User: The target is the bacterial phosphoribosylformylglycinamidine synthase subunit PurS.

Target sequence: MKVRVHVQRRPGIADPEGSTTAQALRSLGFDGVQEVSIGRAIDVEVATDDAGSALDQVEAMCKQLLTNPVLEDFDLEVLA

Starting minibinder: SGPEEKKRRKAVLKEYRELKKEVKKEYDEVKADPGYSPAPFKKAIEMIDEVMELDDPEFLEEALEQLEEIFEELKEEYEAAKQ

A model of the two together, with the target as the first chain:
Amino acid sequence: MKVRVHVQRRPGIADPEGSTTAQALRSLGFDGVQEVSIGRAIDVEVATDDAGSALDQVEAMCKQLLTNPVLEDFDLEVLA
Amino acid sequence: SGPEEKKRRKAVLKEYRELKKEVKKEYDEVKADPGYSPAPFKKAIEMIDEVMELDDPEFLEEALEQLEEIFEELKEEYEAAKQ
């Protein structure tokens, strides 16, 4: 099964990449840019046909390796 | 940020460097242990480095407590798995 991990910065935590991107956009003339938030998607293929098992395994991967729990939130989605 | 915030940030980053030394020591021990992956400890080092890039000393102080808890949990899991 394929599980998509959506990783985003936690609300209220500085996002230096987002801030730098927003600043660059303003310098290009997009003066109305208030914030840029940069997340990522990680697709993990797990050798199971049980969605609950796939979600549990990928959640553990996120906590142990794929994300920084101090700075980031994540959400999981089973893909067809 | 003013001079007081710079001093506060400098002091807390010293604690981050000490924590990182402890995590690196554990990483080296686990790396030498066949049958166990050092990847969680390597990840902890990367998390510490990412958090250290932030400027806010109050956040850095709060996040240090969370990072210490994460490291303690990793050590407990490794010690439990060894038995």

Each effect discussed rests on a computed assessment of a predicted complex, so neither structures nor outcomes are measured.

What does changing the binder's Gln66 to Ile do?

Advisor: It is expected to hurt. Gln66, in helix 3, only grazes the target's Val70. With Ile there is no reliable pose, so the contacts offer no explanation. The starting design stays as the reference, the best design so far.

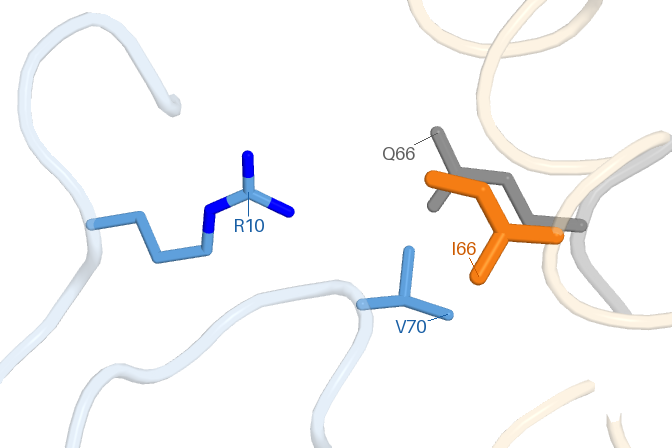
Gln66 to Ile near the target's Arg10 and Val70, with the old side chain gray, the new one orange and target residues blue. The close-ups each come from a single predicted structure, whose polar contacts are dashed; the discussion ignores those that don't recur across predictions.

User: What about Leu67 to Ala, next door?

Advisor: This design is predicted to bind worse. Leu67 rests against the target's Val70, and the Ala version cannot be placed with confidence. A lone methyl group is probably too short to cover that hydrophobic side chain.

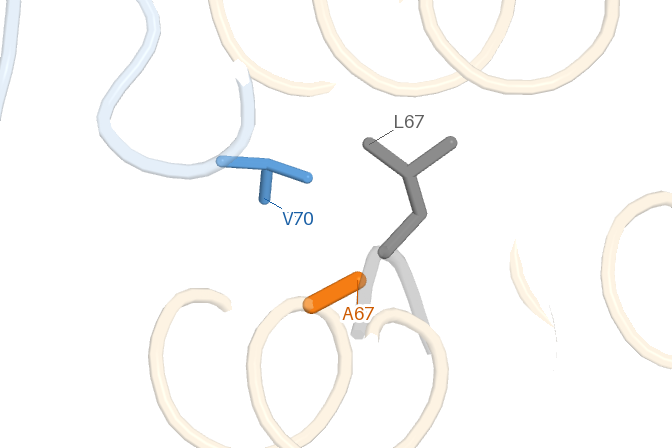
Leu67 to Ala beside the target's Val70.

User: Suppose Met47 to Tyr, Leu67 to Met and Ile70 to Val come together.

Advisor: They are computed to be strongly unfavorable. Met47, in helix 2, lies against the target's Asn68 and Pro69 and hydrogen-bonds to Asn68 through its backbone. In helix 3, Leu67 covers the target's Val70, and Ile70 brushes Pro69 and Val70. No dependable pose emerges, and no single mutation can be blamed.

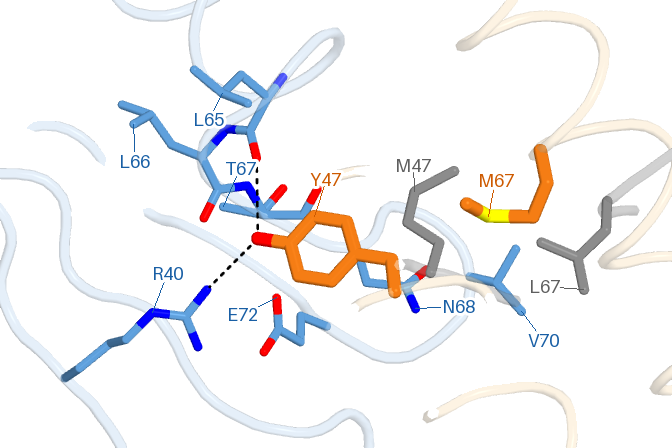
Met47 to Tyr and Leu67 to Met near the target's Leu65, Asn68 and Val70.

User: How does Ala63 to Pro fare?

Advisor: It is predicted to diminish binding sharply. Ala63 makes only slight contact with the target's Val70, but it sits within helix 3. Proline lacks the amide hydrogen a helix needs, so distortion may explain why the pose becomes uncertain.

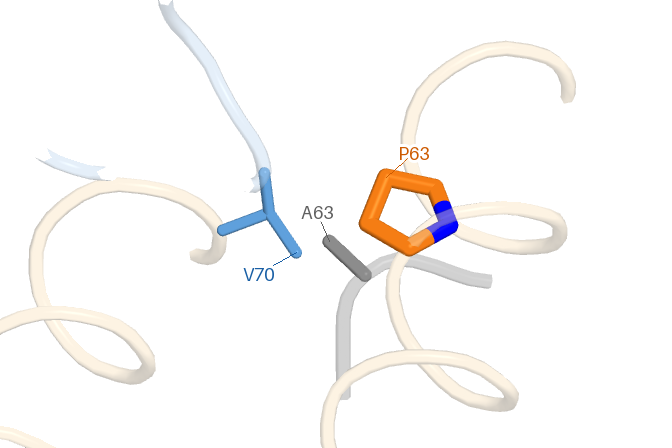
Ala63 to Pro beside the target's Val70.

User: And Lys43 to Ile?

Advisor: That is expected to hurt badly. From helix 2, Lys43 lies along the target's Leu65 and hydrogen-bonds to its backbone. The Ile design has no trustworthy pose. A short, branched side chain presumably matches neither lysine's reach nor its polar tip.

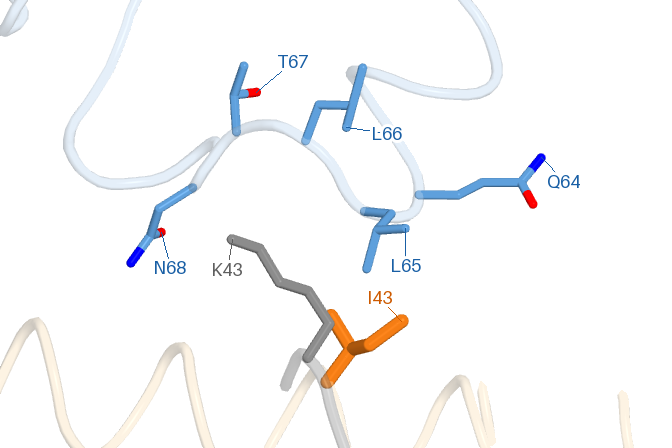
Lys43 to Ile near the target's Gln64, Leu65 and Asn68.

User: What happens with Leu54 to Asn?

Advisor: The mutation is computed to be unfavorable. Leu54, in the loop between helices 2 and 3, meets the target's Ala14 and Pro16, whereas Asn holds no lasting contact. The binder's Glu50 picks up the target's Leu71, but Met47 loses its backbone hydrogen bond. A small polar group seems a poor match for this nonpolar patch.

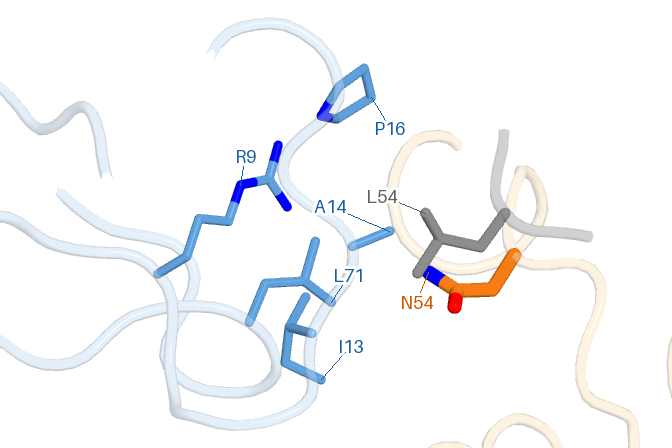
Leu54 to Asn near the target's Ala14, Pro16 and Leu71.

User: What if Pro40 to Arg is paired with Phe59 to Gln?

Advisor: The pair is predicted to boost binding, and this design becomes the reference. Pro40, in helix 2, has no stable target contact, while the long Arg reaches the target's Gln64. In helix 3, Gln59 trades Phe's packing against the target's Ile13 and Leu71 for a hydrogen bond to the backbone of Gly12. The binder's Leu54 now meets Leu71, and Met47 loses its backbone hydrogen bond. Either mutation, or both, could supply the gain.

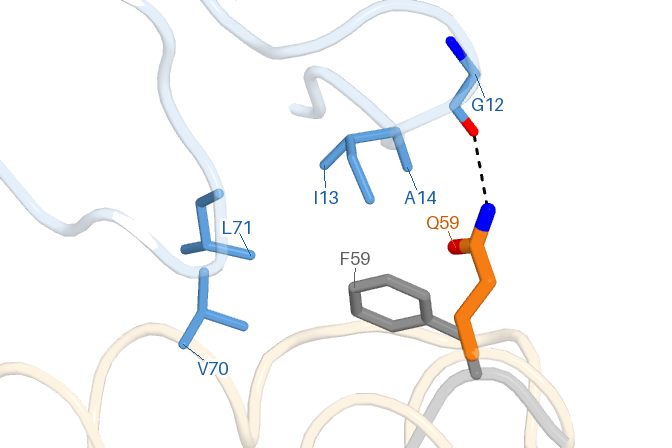
Phe59 to Gln near the target's Gly12, Ile13 and Leu71.

User: On that reference, what does Glu50 to Tyr do?

Advisor: It is predicted to bind far worse. Glu50, in helix 2, hydrogen-bonds to the target's Asn68, while Tyr only skims Asn68 and Leu71. The ring apparently gives up a well-placed polar partner for little packing in return.

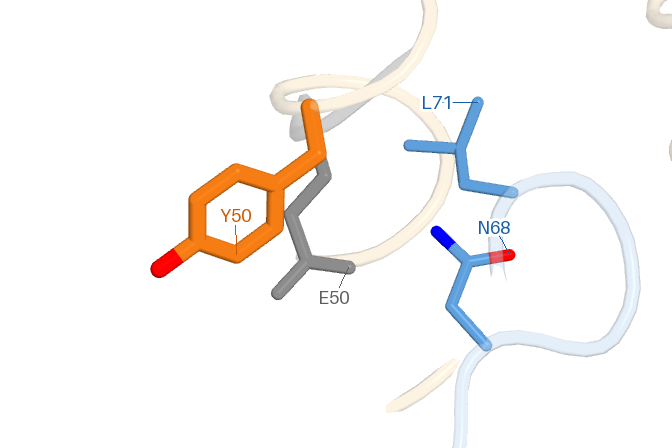
Glu50 to Tyr beside the target's Asn68 and Leu71.

User: How about Arg40 to Ile with Leu54 to Ile?

Advisor: Together they are expected to hurt considerably. Position 40's packing against the target's Gln64 and position 54's against Leu71 both fade to glancing contacts. Ile is shorter than Arg and branches earlier than Leu, so lost reach could matter at either site.

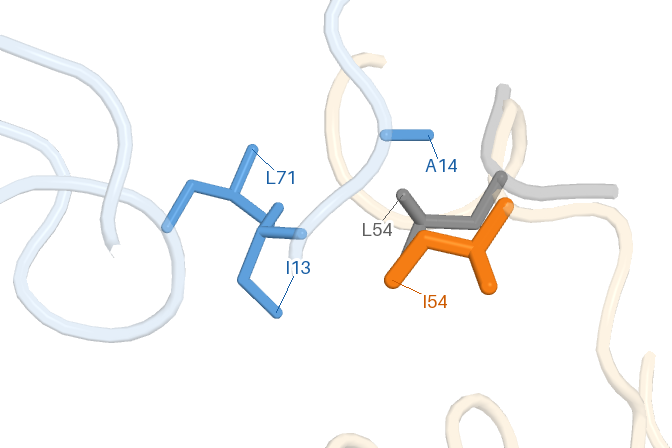
Leu54 to Ile near the target's Ile13, Ala14 and Leu71.

User: What is the effect of Ala63 to Gly?

Advisor: This one is computed to be favorable, so Gly63 joins Arg40 and Gln59 in the reference. Both Ala and Gly scarcely touch the target's Val70, so the contacts do not explain the gain. Glycine usually weakens helices, but removing the methyl might let helix 3 settle more comfortably against the target.

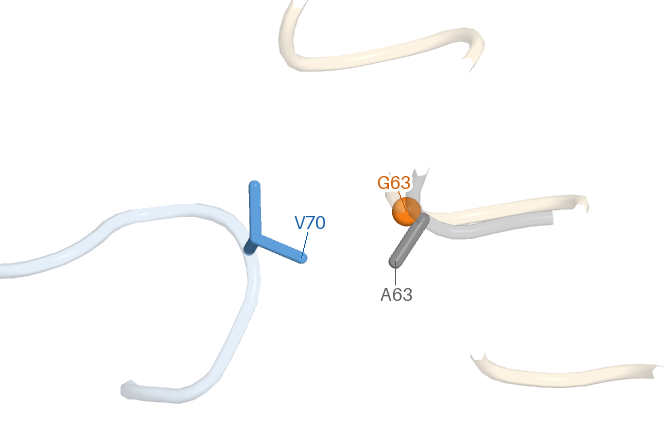
Ala63 to Gly beside the target's Val70.

User: Take Ala39 to Val, Met47 to Asn and Leu67 to Tyr as a set.

Advisor: Predicted binding is about the same, and the reference stands. Position 39, in helix 2, still just brushes the target's Leu65. Asn47 keeps touching the target's Asn68 and makes a backbone hydrogen bond to it, but lets go of Pro69. Tyr67 retains the target's Val70, adds Pro69 and hydrogen-bonds to Asn68. The binder's Lys43 loses its hydrogen bond, so gains and losses may cancel.

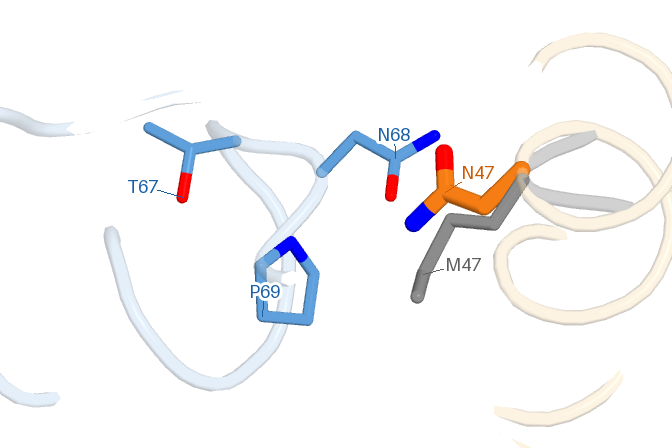
Met47 to Asn near the target's Thr67, Asn68 and Pro69.

User: What about Arg40 to Asn?

Advisor: It is predicted to diminish binding greatly. Arg40 rests on the target's Gln64, and with Asn the complex has no convincing pose. This single mutation shows that Arg40 matters in the model, perhaps because the shorter Asn cannot span the gap.

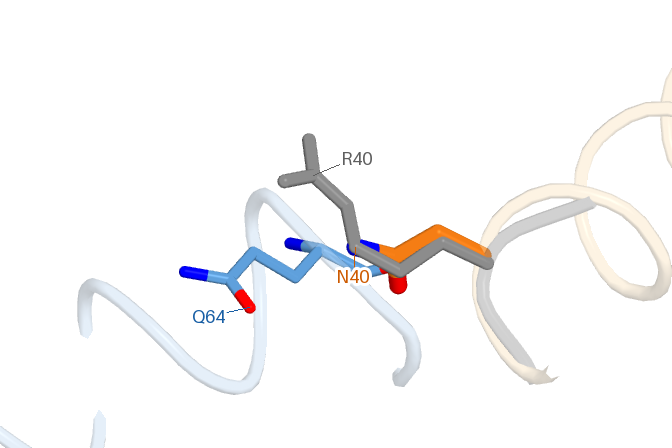
Arg40 to Asn near the target's Gln64, with the variant laid onto the earlier design's pose.

User: And Leu54 to His, Gln59 to Arg and Gln66 to Asn?

Advisor: The combination is computed to be highly unfavorable. His54 keeps the target's Leu71, adds Ala14 and hydrogen-bonds to Arg9. However, Arg59 leans on the target's Ile13 without the bond to Gly12, and Asn66 only grazes Val70, which Gln66 packs against in the reference. The losses may outweigh the new contacts, though the three effects cannot be separated.

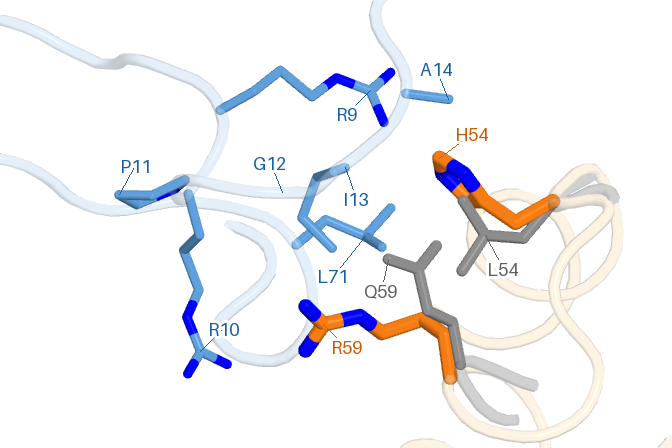
Leu54 to His and Gln59 to Arg near the target's Arg9, Gly12, Ile13 and Leu71.

User: How does Lys43 to Met with Gln59 to Trp compare?

Advisor: That design is predicted to bind worse. Met43 still lies on the target's Leu65, and Trp59 covers Gly12 and Ile13, but both hydrogen bonds from these positions to the target's backbone disappear. Met47 regains its bond to the target's Asn68, which apparently does not compensate.

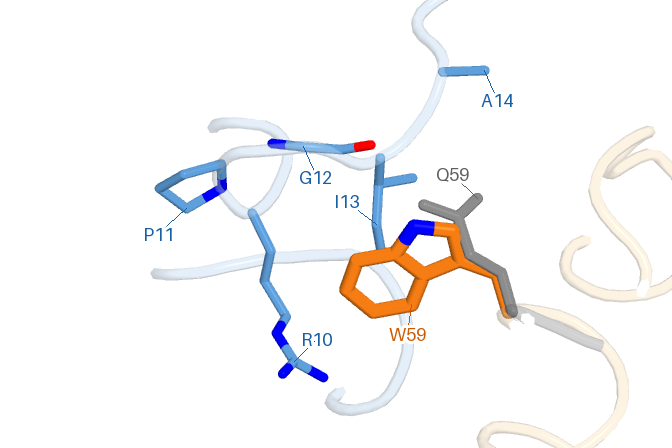
Gln59 to Trp near the target's Gly12 and Ile13.

User: What follows from Arg40 to Gln, Val51 to Ile and Leu54 to Tyr?

Advisor: They are expected to hurt severely. In the reference, Arg40 meets the target's Gln64, Val51 in helix 2 sits on Val70 and Leu71, and Leu54 also touches Leu71. The new design cannot be positioned reliably. Shortening residue 40 or crowding the hydrophobic patch could be responsible.

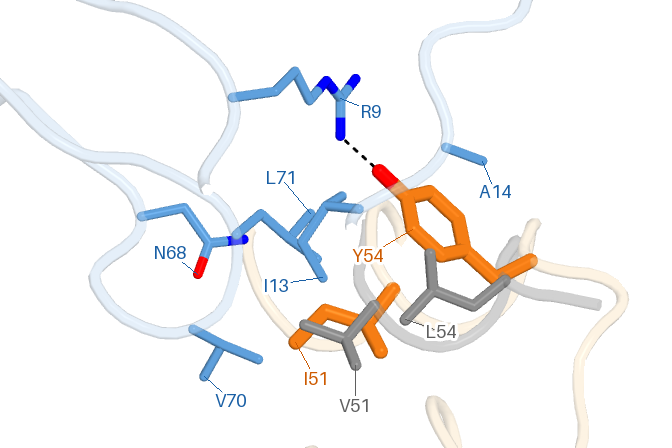
Leu54 to Tyr and Val51 to Ile near the target's Ala14, Val70 and Leu71.

User: What about Glu4 to Ala, Lys24 to Glu and Met47 to Trp?

Advisor: These mutations are expected to help, and all three are kept. Positions 4 and 24, in helix 1, have no persistent target contact before or after. Where Met47 touches the target's Asn68 and Pro69, the broad Trp ring also covers Gln64, Leu65 and Thr67. The binder's Ile70 now packs against Pro69, while Lys43 loses its hydrogen bond. Trp47 is the likeliest source of the gain, although no design isolates it.

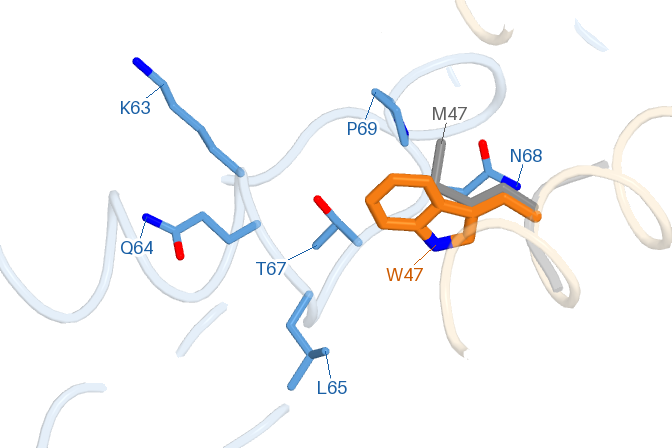
Met47 to Trp near the target's Gln64, Leu65, Thr67, Asn68 and Pro69.

User: Which design is best overall?

Advisor: This last one is predicted to bind far better than the start, with a confidently modelled interface. It carries Glu4 to Ala, Lys24 to Glu, Pro40 to Arg, Met47 to Trp, Phe59 to Gln and Ala63 to Gly.

Final sequence: SGPAEKKRRKAVLKEYRELKKEVEKEYDEVKADPGYSPARFKKAIEWIDEVMELDDPEQLEEGLEQLEEIFEELKEEYEAAKQ

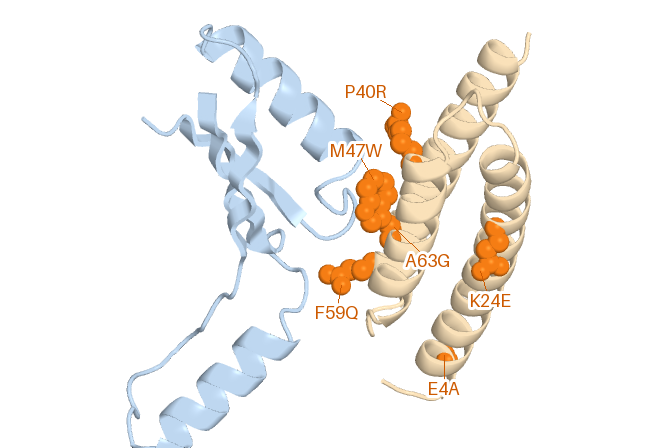
The whole final complex, with the target pale blue, the binder pale orange and side chains that differ from the start as orange spheres.

User: What does this target want from a binder?

Advisor: The predictions favor broad coverage of the target's stretch from Gln64 to Leu71, with a few polar anchors. On binder helix 2, that means a long Arg40 reaching Gln64, Lys43 along Leu65, probably a large Trp47 across the loop, and Glu50 hydrogen-bonding to Asn68. The target's Val70 and Leu71 suit nonpolar partners such as the binder's Val51, Leu54 and Leu67. On helix 3, the best design has Gln59 bonding to the target's Gly12 backbone, Gly at 63, Gln66 against Val70 and Ile70 against Pro69.

As single mutations, the predictions most strongly disfavor Asn at binder position 40, Ile at 43, Tyr at 50 and Pro at 63. Asn at 54, Ile at 66 and Ala at 67 are also computed to be unfavorable.